# Nanobody design against a bacterial anti-sigma factor antagonist

Target, a bacterial anti-sigma factor antagonist: MDIKVSISDKVARMSLGGRFDFSAHKEFRDTTEQLLLRDEVSELDVDLAAVNYVDSSALGMLLMLRDKARNARREIRLSRCSPPVRQVLDIANFGKLFRIE

Starting nanobody (numbered sequentially, as is the target): EVQLVESGGGLVQPGGSLRLSCAASRFTFSFPFLYWVRQAPGKGLEWVSEINSFTGDTKYPDSVKGRFTISRDNAKNTLYLQMNSLRPEDTAVYYCAARGLVLEGGEVSLGPEYRGQGTLVTVSS

The two are predicted to dock like this:
Amino acid sequence: MDIKVSISDKVARMSLGGRFDFSAHKEFRDTTEQLLLRDEVSELDVDLAAVNYVDSSALGMLLMLRDKARNARREIRLSRCSPPVRQVLDIANFGKLFRIE
Amino acid sequence: EVQLVESGGGLVQPGGSLRLSCAASRFTFSFPFLYWVRQAPGKGLEWVSEINSFTGDTKYPDSVKGRFTISRDNAKNTLYLQMNSLRPEDTAVYYCAARGLVLEGGEVSLGPEYRGQGTLVTVSS
């Protein structure tokens, strides 16, 4: 999985690409923890447009990120979900937990 | 690695109560669907409860609704099934199970099911 980060106007956009599964755990965790230490970042935007594989471990990693962002008083959203990615999120009922745009 | 171990089964009289426990590995909280199924002698598997591990929402079939309660303790990685007003037809091996979601090739499907060894519940006078 590729993670690309851009920061603009206090929003850190994390563009995920490829397979979002447990093999990405360390890189995802390290990247998100570094972004949450940045004072200029008030919101994390997880951009899922280039994700073509998701499993339940990926959903768990998103949930852990949500908890960390809330503890750090930052907003979080999931964005640019393809129809099949959105279907996974809907089945898991992530609309109760995340702002999905 | 997913590992599930059930306990708490035994012999109970009709109308009695029993609480089953399922000790889970440290990774089962990453599964959106945790559930109990049972297999009566000579029968197929029957689903008896489900909890969405992310939202806490629960579901039951009519055969057990109002009598069975699924719950979890995420800090202990433990799933529970409280069974009240037990009947002889509830006699079965009870399994706890976990199932995930997978998106691959543009298609969403349920991932592999992980199931424990089972615990026997016998409801008889």

All structures and effects on binding described here are computed with a model, and none is measured.

## 1. S30D/F33R

The CDR1 variant S30D/F33R is predicted to weaken binding. In the starting nanobody, Ser30 only grazes target Ser56, Ser57 and Gly60, while Phe33 rests against target Ile91. The variant cannot be placed reliably on the target. Putting a charge against a hydrophobic isoleucine is a plausible cause, although the two mutations are not separated. The starting design remains the parent sequence.

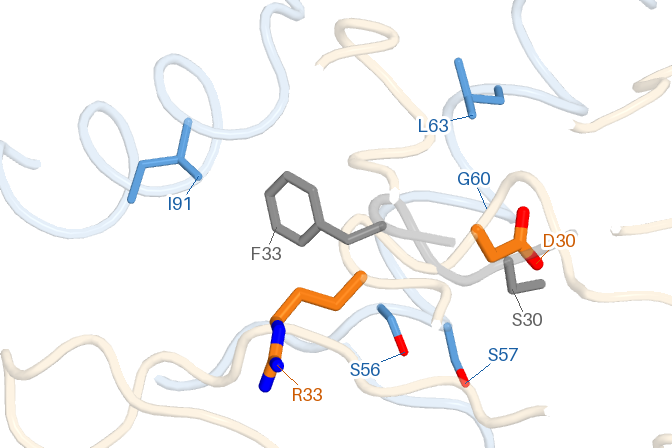
S30D/F33R, with old side chains in gray, new ones in orange, and target Ser56, Ser57, Gly60, Leu63 and Ile91 in blue. In every panel, a dashed line is a polar contact in that particular model; the discussion ignores those that don't recur across predictions.

## 2. S30V/F31L

S30V/F31L is predicted to be tolerated, with affinity about unchanged. Binder Phe31 lies against target Ser56, whereas the new Val30 and Leu31 only brush that serine. This suggests that the aromatic ring at position 31 contributes little. Neither mutation is carried forward.

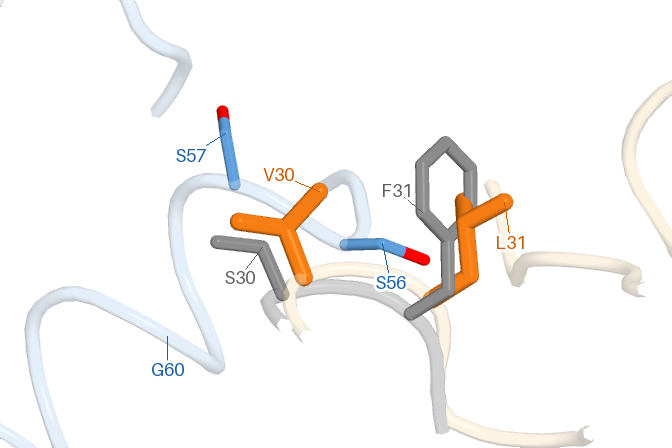
S30V/F31L beside target Ser56, Ser57 and Gly60.

## 3. F54Q

With F54Q in CDR2, predicted affinity decreases. Binder Phe54 sits in a hydrophobic patch formed by the target's helical residues Leu59, Leu63, Ala92 and Phe94. The glutamine variant has no dependable modelled position, probably because its polar amide is costly to bury among these side chains. Phe54 stays.

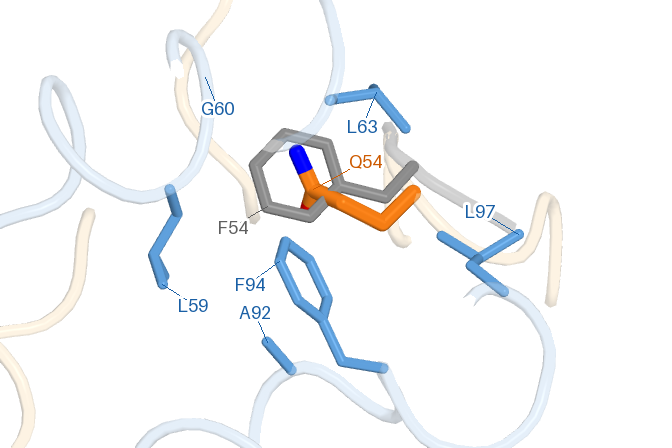
F54Q laid onto the parent's pose, with target Leu59, Leu63, Ala92 and Phe94.

## 4. S30N/V108P

S30N/V108P is predicted to strengthen binding. In CDR3, binder Val108 contacts target Pro84, Gln87 and Val88; proline shifts this footprint along the helix to Gln87, Val88 and Ile91. Nearby, binder Val102 gains a contact with target Asp55, and binder Leu103 gains one with target Val88. Binder Asn30 only skims target Ser56.

Proline restricts the backbone and may hold CDR3 in a shape that suits this surface, but its effect is not isolated from that of S30N. The double variant becomes the parent sequence.

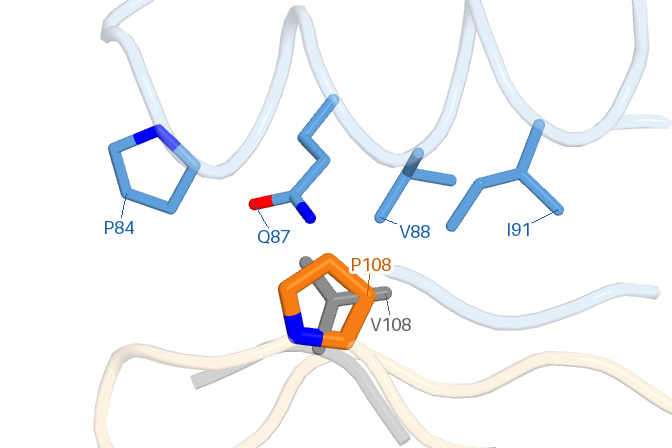
V108P with target Pro84, Gln87, Val88 and Ile91.

## 5. V102P

V102P is predicted to be strongly damaging. Binder Val102 lies against target Tyr53 and Asp55, and its neighbours Leu101 and Leu103 form main-chain hydrogen bonds with target Ser56 and Val54, respectively. No trustworthy complex emerges for the variant. Proline lacks a backbone NH and has few available conformations, so it probably disturbs this strand-like pairing. Val102 is kept.

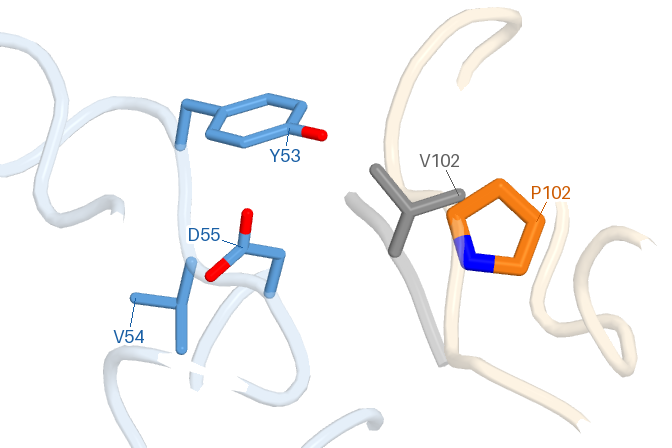
V102P alongside target Tyr53, Val54 and Asp55.

## 6. N30P/G100A

The N30P/G100A variant is predicted to bind far worse. Binder Asn30 and Gly100 make only glancing contact with target Ser56, and the variant's placement is uncertain, so the contacts do not explain the loss. Either adding a proline to CDR1 or removing a flexible glycine from CDR3 could distort a loop. The parent sequence is unchanged.

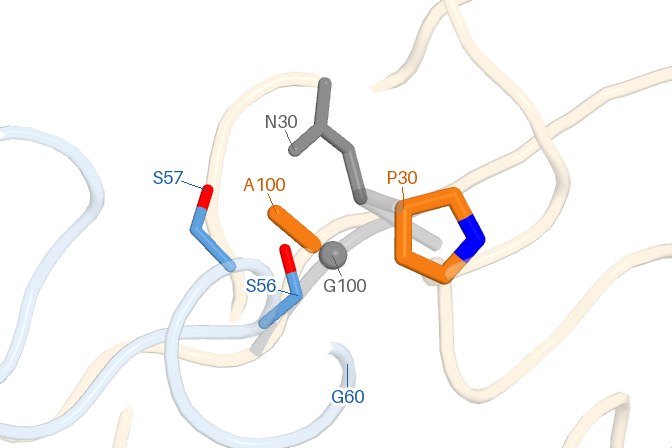
N30P/G100A near target Ser56, Ser57 and Gly60.

## 7. E104L

Predicted affinity decreases sharply with E104L. Binder Glu104 leans on target Tyr53, and with leucine there the nanobody has no well-defined position. Leucine can in principle pack against a tyrosine, so this contact alone does not account for the result. Glutamate may better suit a partly exposed site, with its methylene groups on the ring and its charge in water. Glu104 remains.

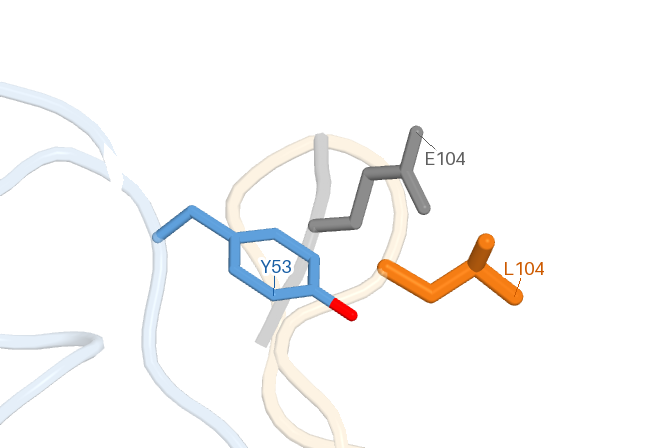
E104L next to target Tyr53.

## 8. L101N

L101N is predicted to weaken binding greatly. In the parent sequence, Leu101 hydrogen-bonds through its backbone to target Ser56 and nestles against target Val88 and Ile91. The variant gives no reliable binding mode. Asparagine could offer the same backbone bonds, so the likely problem is its shorter, polar side chain facing a hydrophobic helix surface. The mutation is dropped.

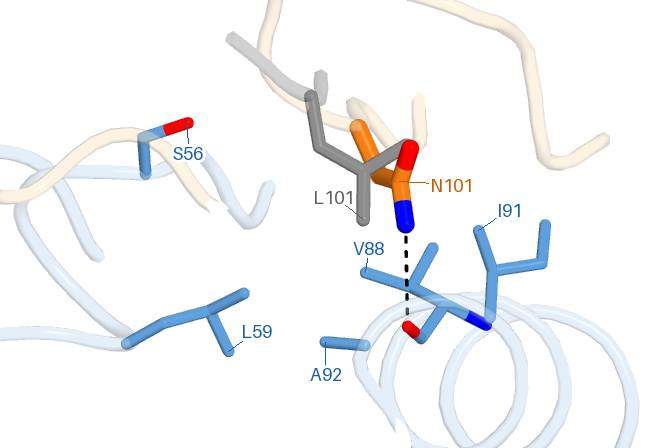
L101N among target Ser56, Leu59, Val88, Ile91 and Ala92.

## 9. N30H/L103I

N30H/L103I is predicted to be very damaging. Binder Asn30 is peripheral, but Leu103 pairs its backbone with target Val54 and contacts target Val54, Pro84, Val85 and Val88. The modelled variant is too uncertain to show new contacts. Isoleucine branches closer to the backbone than leucine and may fit this site poorly, though His30 could share the blame. Neither mutation is retained.

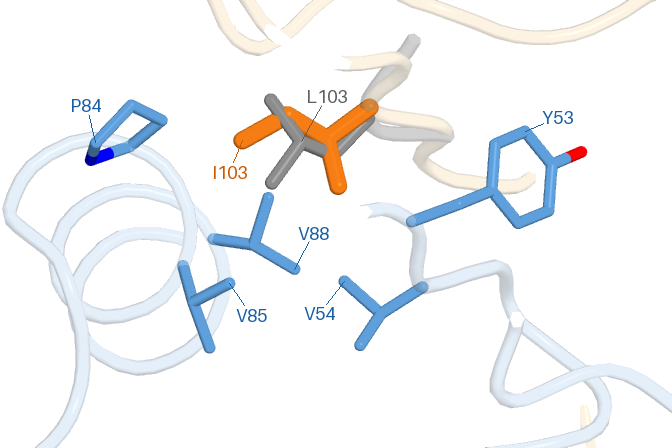
L103I with target Tyr53, Val54, Pro84, Val85 and Val88.

## 10. F33L/F54Y

With F33L/F54Y, the nanobody is predicted to bind much worse. Both mutations alter hydrophobic contacts: binder Phe33 with target Ile91, and binder Phe54 with target Leu59, Leu63, Ala92 and Phe94. No convincing arrangement replaces them. Leucine may fall short of target Ile91, the tyrosine hydroxyl may be buried without a partner, or both. The parent sequence keeps both phenylalanines.

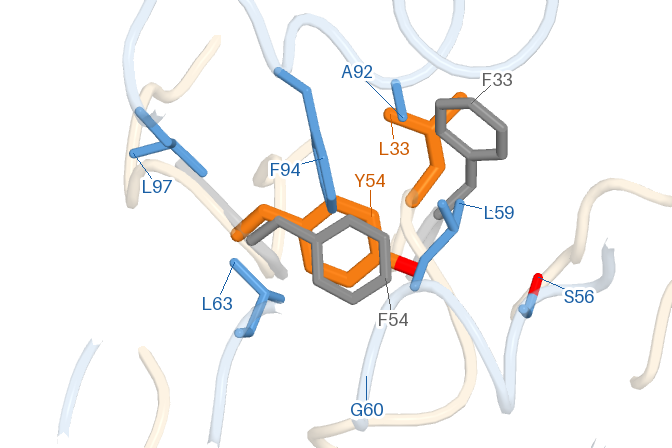
F33L/F54Y with target residues including Leu59, Leu63, Ala92 and Phe94.

## 11. N30D/F31L

N30D/F31L is predicted to be advantageous. Both binder positions touch target Ser56 only lightly before and after, and binder Leu103 loses its packing against target Val54, so the contacts do not explain the gain. Both mutations enter the parent sequence.

Asp30 also appears in variant 1, which makes F33R the likelier cause of that loss, although the surrounding sequence differs.

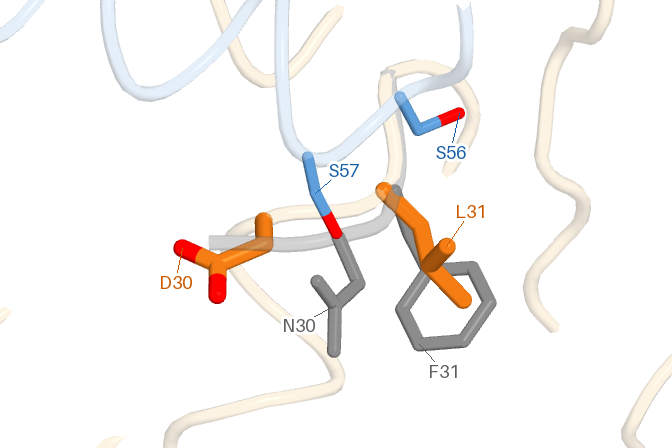
N30D/F31L beside target Ser56 and Ser57.

## 12. F54L

F54L causes a large decrease in predicted affinity. Binder Phe54 still meets target Leu59, Leu63, Ala92 and Phe94 in the parent sequence, while the leucine variant cannot be positioned with confidence. Hydrophobicity alone seems insufficient here: a shorter, branched side chain may not reach across the patch as the flat ring does. Phe54 is retained.

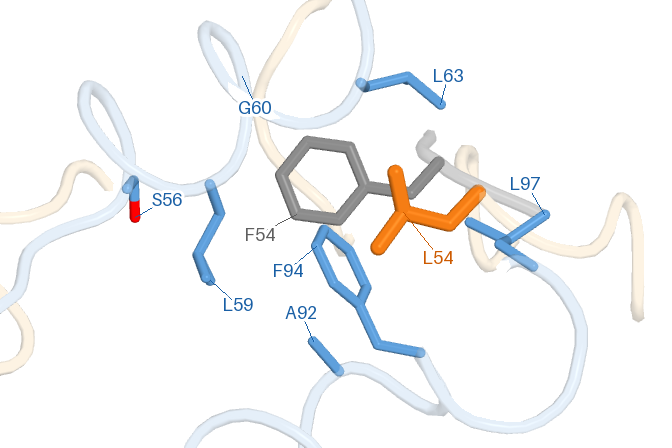
F54L superimposed on the parent's pose, with target Ser56, Leu59, Leu63, Ala92 and Phe94.

## 13. D57L

D57L is predicted to weaken binding severely. Binder Asp57 forms a hydrogen bond with target Asn93 and a salt bridge with target Lys96. Leucine still lies against the lysine but can make neither polar interaction. Binder Leu101 also trades its contact with target Val88 for one with Ala92. The lost charge pairing and hydrogen bond are the most likely explanation, and Asp57 stays.

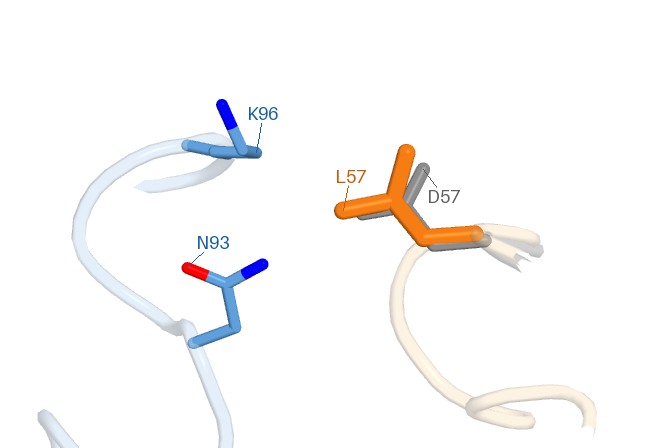
D57L facing target Asn93 and Lys96.

## 14. F54R

The F54R variant is predicted to bind far worse. It removes the binder's ring from the patch around target Leu59, Leu63 and Phe94, and no credible complex results. Arginine is long enough to reach in, but its charged tip would probably have to shed water in nonpolar surroundings. The parent sequence stands.

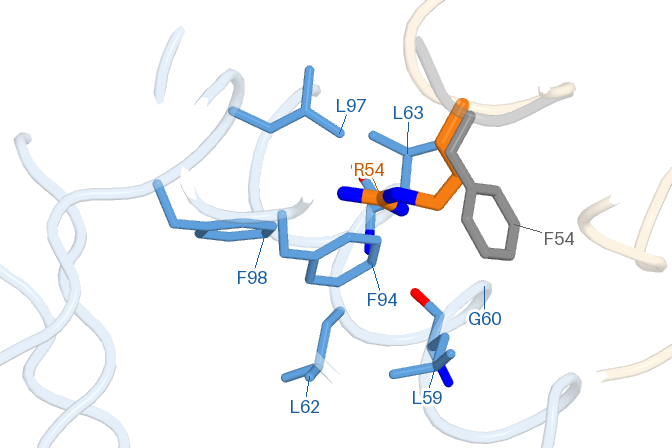
F54R overlaid on the parent's pose, with target Leu59, Leu62, Leu63, Phe94, Leu97 and Phe98.

## 15. F54M/V102L

F54M/V102L leaves predicted affinity about the same. Binder Met54 keeps the contacts with target Leu59, Leu63 and Phe94, though not with Ala92. Binder Leu102 meets target Tyr53 and Asp55 as valine does, and binder Leu101 gains a contact with target Leu59.

Being nonpolar, unbranched and flexible, methionine may adapt to the patch where leucine cannot, although compensation by V102L is possible. The variant is not carried forward.

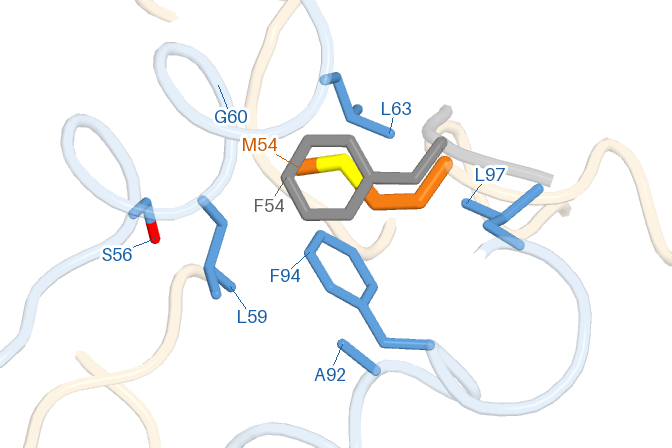
F54M among target Leu59, Leu63, Ala92, Phe94 and Leu97.

## 16. P32A

With P32A in CDR1, predicted affinity increases greatly. Binder residue 32 only grazes target Ser56, whether it is proline or alanine. The changes appear elsewhere: binder Phe54 gains a contact with target Ser56, and binder Leu103 recovers its packing against target Val54. The effect therefore looks indirect, perhaps because a less constrained CDR1 lets the neighbouring loops settle more closely. P32A is kept.

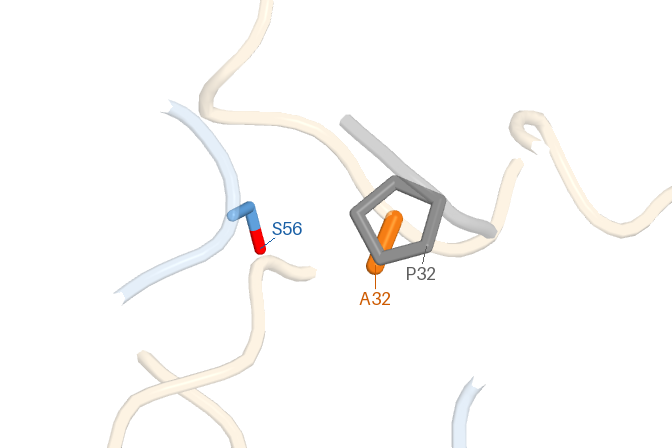
P32A near target Ser56.

## The final design

Variant 16 is the best design overall. It carries S30D/F31L/P32A/V108P relative to the start and is predicted to bind far better, with a confidently modelled interface.

Final sequence: EVQLVESGGGLVQPGGSLRLSCAASRFTFDLAFLYWVRQAPGKGLEWVSEINSFTGDTKYPDSVKGRFTISRDNAKNTLYLQMNSLRPEDTAVYYCAARGLVLEGGEPSLGPEYRGQGTLVTVSS

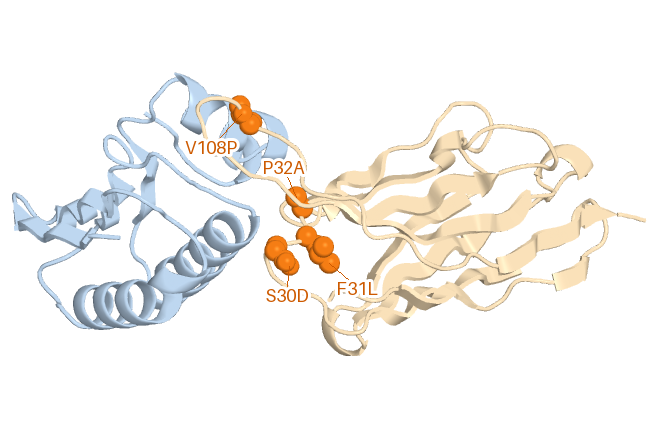
The final complex, with the target in pale blue, the binder in pale orange and the side chains of S30D/F31L/P32A/V108P as orange spheres.

## What this target wants from a binder

The predictions favor well-fitted hydrophobic side chains against the target's helices. Binder Phe54 covers target Leu59, Leu63, Ala92 and Phe94, and methionine, tested alongside V102L, is the only replacement tried that is tolerated. Binder Phe33, Leu101 and Pro108 converge on target Ile91, while binder Leu103 reaches target Pro84, Val85 and Val88.

They also favor specific polar contacts. The backbones of binder Leu101 and Leu103 pair with target Ser56 and Val54, with binder Val102 and Glu104 lying against target Tyr53. Binder Asp57 supplies an acidic partner for target Asn93 and Lys96, and binder Asn52, which is never varied, hydrogen-bonds to the backbone of target Ala92.

In the final CDR1, Phe29, also never varied, makes a main-chain hydrogen bond with target Ser57 and contacts target Gly60 and Met64. Binder positions 30 to 32 make little direct contact yet offer room for improvement, with Asp30 and Leu31 favored as a pair and Ala32 strongly favored over proline.

The predictions argue against glutamine, arginine or leucine at binder position 54, asparagine at 101, proline at 102, and leucine in place of Asp57 or Glu104. F33R, F33L, F54Y, N30P, N30H, G100A and L103I occur only in unfavorable pairs, so their individual effects remain uncertain.